# Side-chain swaps in a minibinder against a 4-oxalocrotonate tautomerase family enzyme

The target is a 4-oxalocrotonate tautomerase family enzyme from Hyphomicrobiales.

Target sequence: MPIITVRYATRNDATPQDVSIAAAEASTSFLRKQADLTTVTAEPADPSQWFIAGKSLSDHGLASFWLEIRVVEGTNTKQERERFIAAIFDVMGQLLGPVHHESYVHIHEVRADAYGFGGRTQERRFIEARPLPATVEGV

Starting binder sequence: SRESARRSTRLVQAATEAETGIFPDVTVFAMDSDDPNVELFKYLFVVKLPDGRRIHVSVEAKVVTDADGNRSYRLVINLRDGDDRKEVIVRAS

All structures and changes in binding described here are computed predictions rather than measurements.

## The strands facing the target's helices

The first design combines E19F in the binder's first helix with L44S in its first strand, and it ranks far lower than the starting sequence, which remains the template. E19 has no steady target contact, whereas L44 lies against target E25, A26 and F30 and makes a backbone hydrogen bond to target Q94. The variant cannot be placed reliably on the target. Losing leucine's nonpolar bulk is a plausible cause, but neither swap is tested alone.

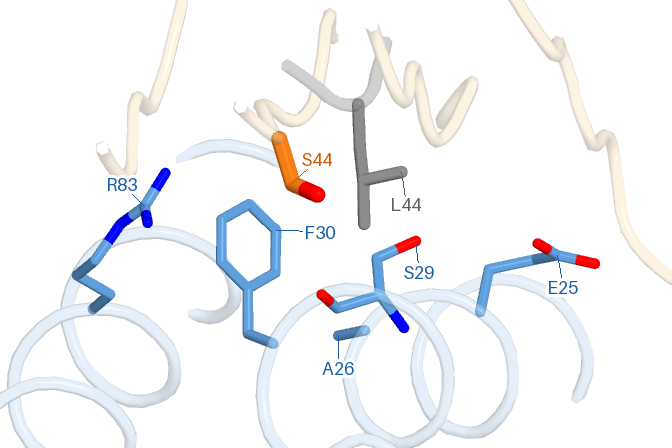
L44S, laid onto the starting pose near target E25, A26 and F30, with the old side chain gray, the new one orange and target residues blue. These views use one predicted model apiece and draw its polar contacts as dashes; the text goes by what most predictions agree on, which may be fewer bonds.

With V46I in the first strand and R85V in the fourth, predicted affinity is higher, and both swaps enter the template. Isoleucine keeps valine's backbone hydrogen bond to target Q94 and its contact with L95, and also reaches V91. Binder R85 only grazes target E25, and V85 has no steady partner. Elsewhere, binder F29 settles onto target F30, R83 and A86, while binder E39 loses its salt bridge to R83.

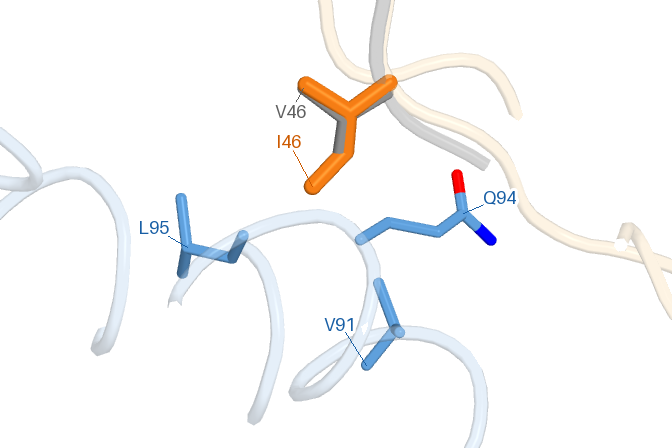
V46I beside target V91, Q94 and L95.

Reversing one of those swaps, I46V, leaves computed binding about level, and the template keeps isoleucine. Valine gives up target V91 but retains Q94 and L95. Because this design differs from the start only by R85V, that swap probably accounts for the preceding gain, although its contacts do not show why.

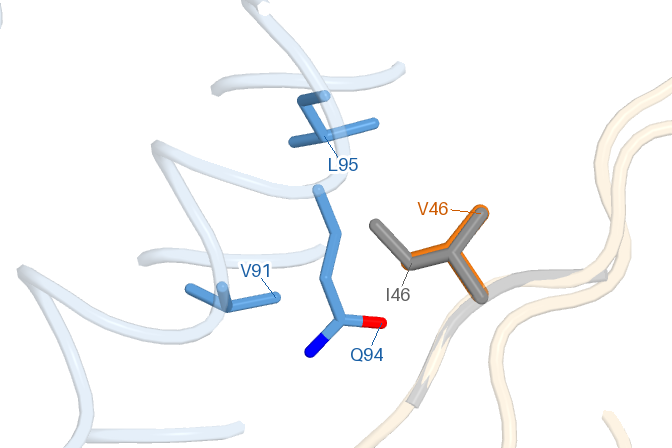
I46V with target V91, Q94 and L95.

The modelled interface improves with K42A, also in the first strand, and the swap is carried forward. Lysine rests on target S29 and F30 and hydrogen bonds to the S29 backbone, while alanine keeps only the F30 contact. A methyl group may suit this aromatic surface better than a flexible, charged chain that is costly to immobilize and strip of water.

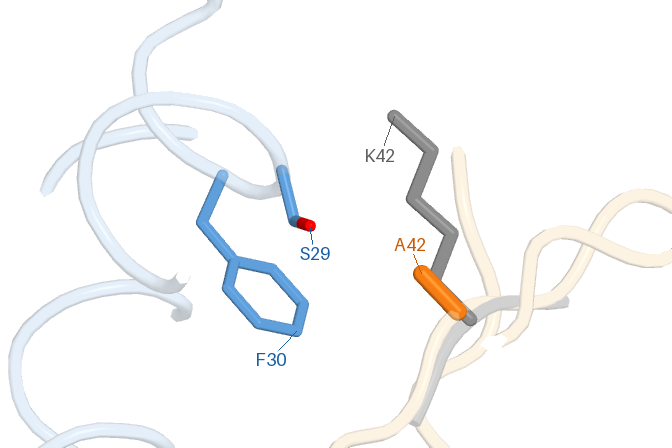
K42A next to target S29 and F30.

R80D, in the third strand, underperforms the template in silico. Both side chains touch target I21, but arginine forms a salt bridge with target E25, whereas aspartate brings a negative charge close to it. Turning attraction into repulsion is the likely cost.

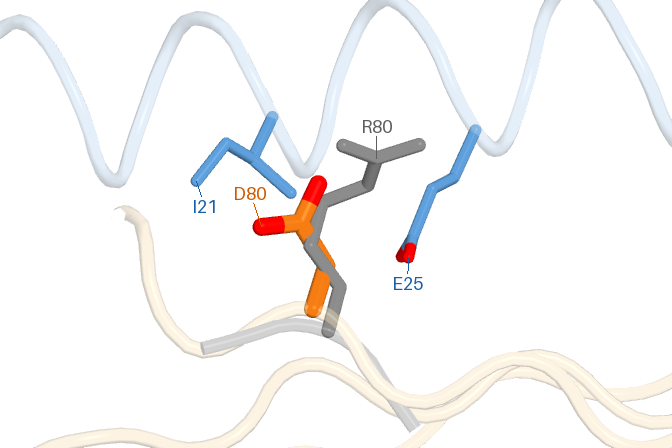
R80D near target I21 and E25.

## The loop beside target F30

The loop swap F29Q makes little difference to predicted affinity and is not retained. Phenylalanine spreads across target F30, R83, A86 and A87, whereas glutamine merely brushes F30. The contacts do not explain why losing so much packing is tolerated.

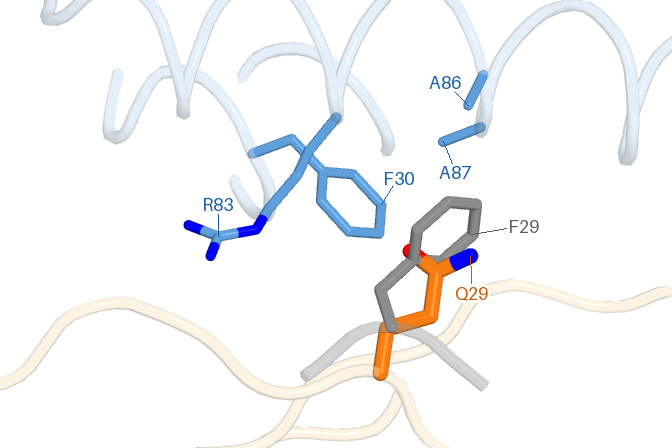
F29Q facing target F30, R83, A86 and A87.

When F29Y is paired with R80N in the third strand, computed binding drops steeply. Tyrosine still covers target F30, A86 and A87 and adds a hydrogen bond to the A86 backbone, but leaves R83. Asparagine stays on target I21 without arginine's salt bridge to E25. That missing bridge echoes R80D, yet the new hydroxyl could also carry a cost, and the two effects cannot be separated.

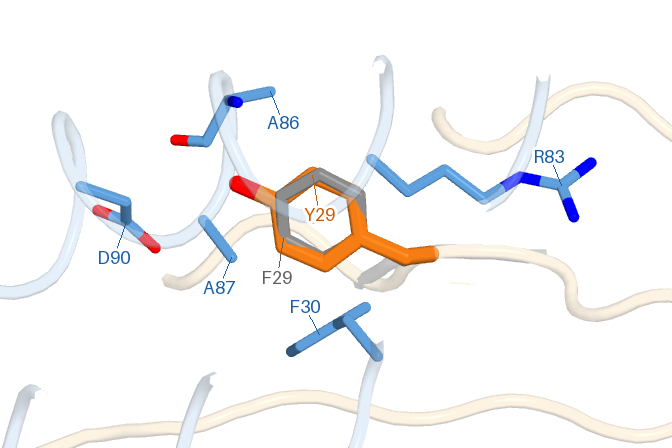
F29Y among target F30, R83, A86, A87 and D90.

A design carrying M31S, further along the loop, ranks lower than the template. Methionine lies against target F30 and R83, while serine scarcely reaches R83. Binder F29 also loses target A86 and A87, which suggests that the long, nonpolar methionine both supplies packing and helps position the loop. New hydrogen bonds from binder Y43 to target D90 and Q94 apparently do not compensate.

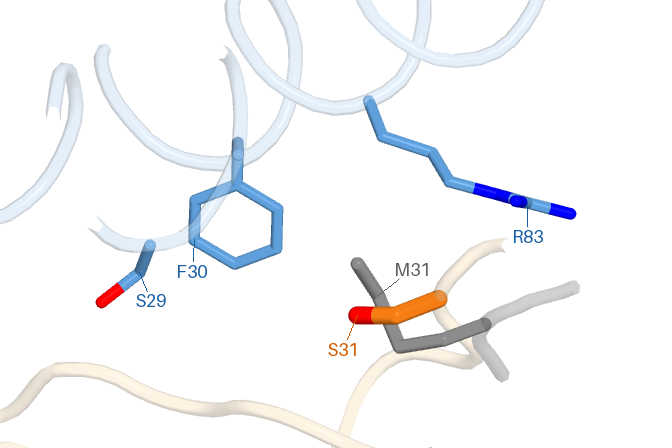
M31S beside target S29, F30 and R83.

With F29G, the modelled interface deteriorates sharply. The ring's broad footprint shrinks to a glancing contact with target F30, and binder M31 comes away from target R83. Since glutamine sheds similar packing without penalty, glycine's extra backbone flexibility may be part of the cause.

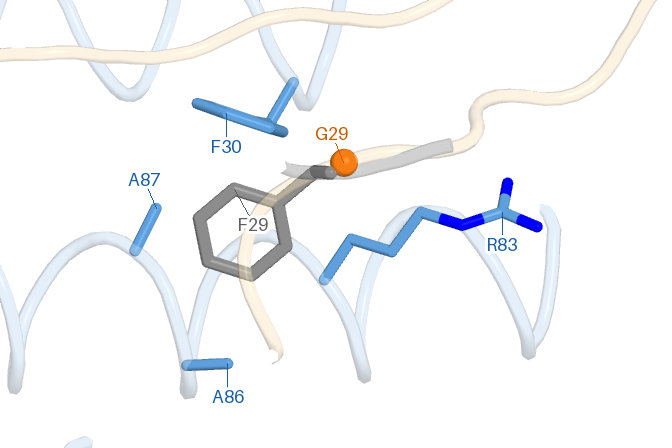
F29G with target F30, R83, A86 and A87.

Predicted affinity is lower for T27R, another loop swap. Threonine hardly meets target D90, and arginine forms a salt bridge with it, but binder L44 loses its backbone hydrogen bond to target Q94. Because F29Q loses that bond too at no evident cost, the explanation is uncertain. An added charge pair does not guarantee a better prediction.

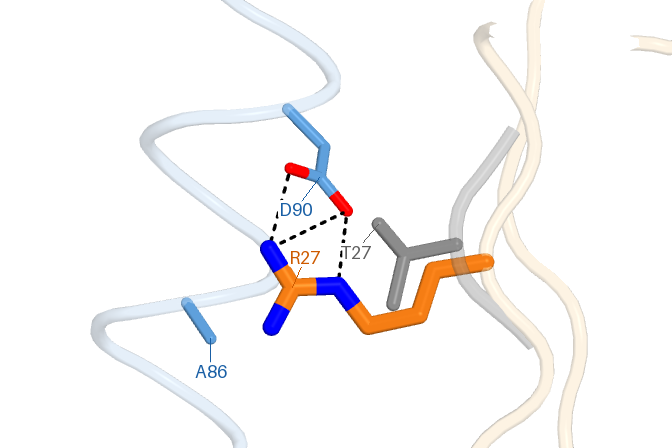
T27R near target A86 and D90.

The loop swap F23L ranks about level with the template, which stays unchanged. Neither side chain makes lasting contact with the target, consistent with a position outside the interface.

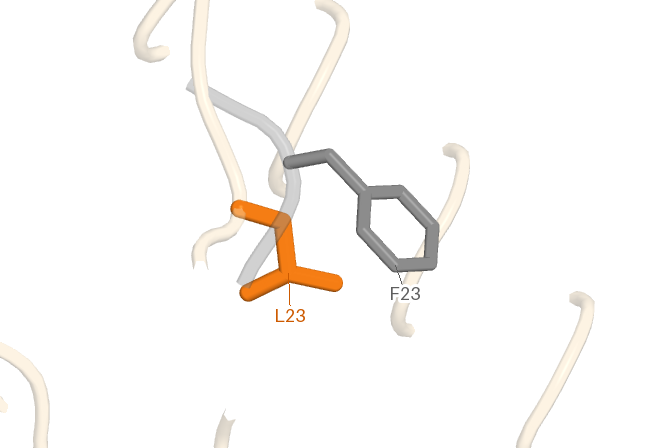
F23L, with no target residue close enough to be drawn.

## The first and second strands

In the first strand, L44F performs much like the template in silico and is not adopted. Phenylalanine keeps leucine's contacts with target E25, A26 and F30 and extends to A22 and V91, but the backbone hydrogen bond to target Q94 disappears. The site seems to accept a larger hydrophobic group without rewarding it.

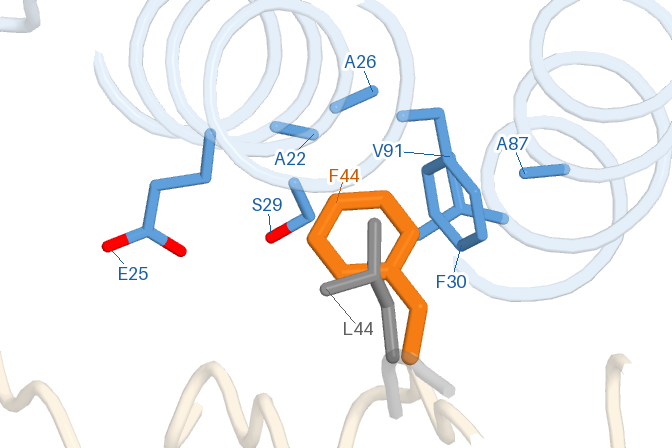
L44F among target A22, E25, A26, F30 and V91.

Computed binding goes far down with H56D in the second strand. Histidine hydrogen bonds to target D18 and fits against D18, I21 and A22. Aspartate retains only I21 and sits near the like charge of target E25, while binder R54 slips off target D13 and A14. This acidic stretch of the target appears poorly suited to another carboxylate.

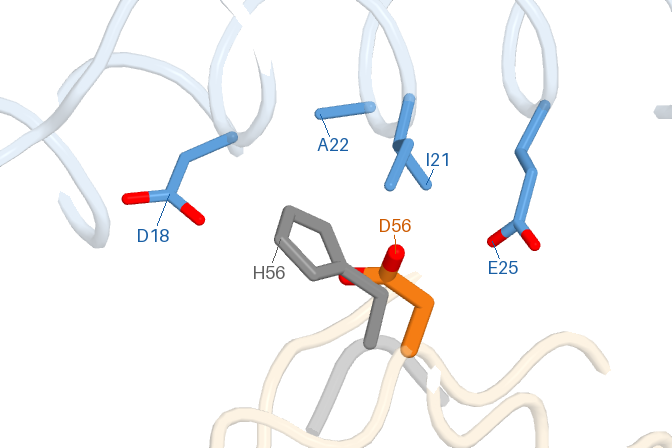
H56D facing target D18, I21, A22 and E25.

H56R places the opposite charge there and also ranks far lower. Arginine touches target I21 and pairs with E25, but abandons histidine's contacts with D18 and A22. Binder K48 also loses its salt bridge to target D13. Together, the two swaps suggest that histidine's shape and hydrogen bond matter more than charge complementarity alone.

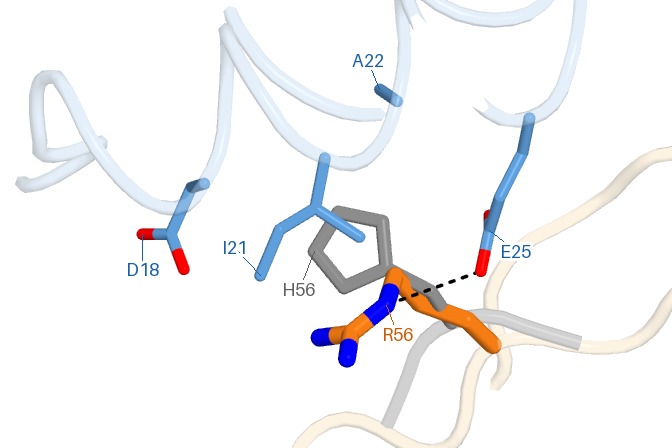
H56R facing target D18, I21, A22 and E25.

The first-strand swap I46V, now made with A42 present, outperforms the template in silico and is carried forward. Valine again keeps target Q94 and L95 and releases V91. This time binder L44 takes up V91, though losing its backbone bond to Q94, and binder H56 reaches L95. The smaller residue may let its neighbours settle closer, but its earlier neutral result suggests that any benefit depends on the surrounding sequence.

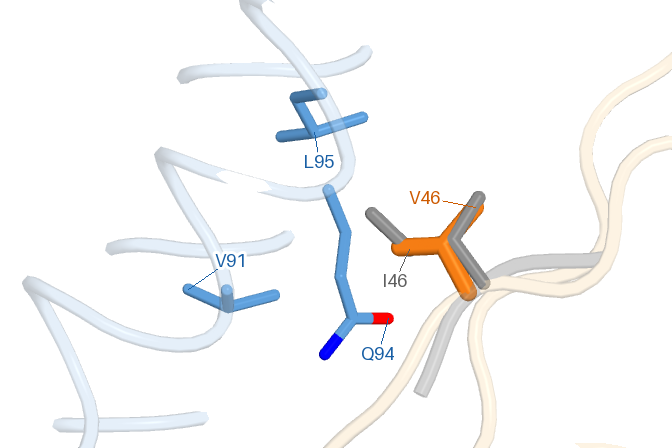
I46V beside target V91, Q94 and L95.

## The loop at target A86 and A87

On this template, F29L gives much lower predicted affinity. Phenylalanine spans target F30, A86 and A87, whereas leucine reaches only F30. Hydrophobic character alone therefore seems insufficient, although lost packing cannot be the whole explanation, given the tolerance of glutamine on the previous template.

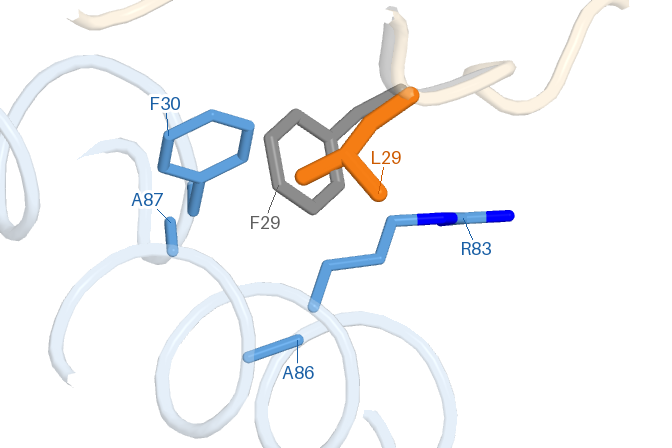
F29L near target F30, R83, A86 and A87.

F29W leaves computed binding essentially unchanged, so phenylalanine stays. Tryptophan preserves the contacts with target F30, A86 and A87 and adds D90. Its larger ring seems to do the same job, with no evident return on the extra surface.

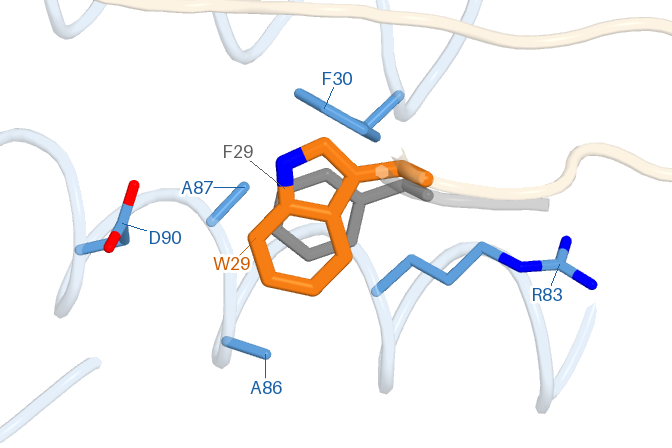
F29W among target F30, R83, A86, A87 and D90.

## The interface as a whole

The best design overall ranks far higher than the start and has a confidently predicted interface. It carries K42A and R85V, with position 46 back at its original valine.

Final binder sequence: SRESARRSTRLVQAATEAETGIFPDVTVFAMDSDDPNVELFAYLFVVKLPDGRRIHVSVEAKVVTDADGNRSYRLVINLRDGDDVKEVIVRAS

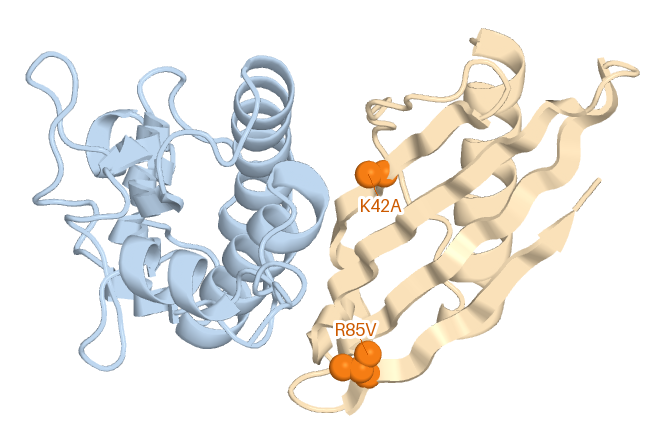
The final complex, with the target pale blue, the binder pale orange and the side chains that differ from the start as orange spheres.

The predictions favor a nonpolar face on the binder's first strand: alanine at 42 against target F30, leucine or phenylalanine at 44 over target A26, F30 and V91, and valine at 46 against target L95, with its backbone bonded to Q94. In the binder's loop, they favor methionine at 31 and phenylalanine or tryptophan at 29, although glutamine is tolerated there. Valine appears preferable to arginine at binder position 85, despite making no steady contact.

Along the target's acidic stretch, the best model has binder H56 hydrogen bonded to D18, and salt bridges from binder K48 to D13, binder R54 to D13 and D18, and binder R80 to E25. K48 and R54 are never swapped, so their value is inferred from contacts alone.

The predictions disfavor aspartate or arginine at binder position 56, aspartate at 80, glycine or leucine at 29, serine at 31 and arginine at 27. The pairs E19F with L44S and F29Y with R80N are also strongly disfavored, with no single swap shown to be responsible.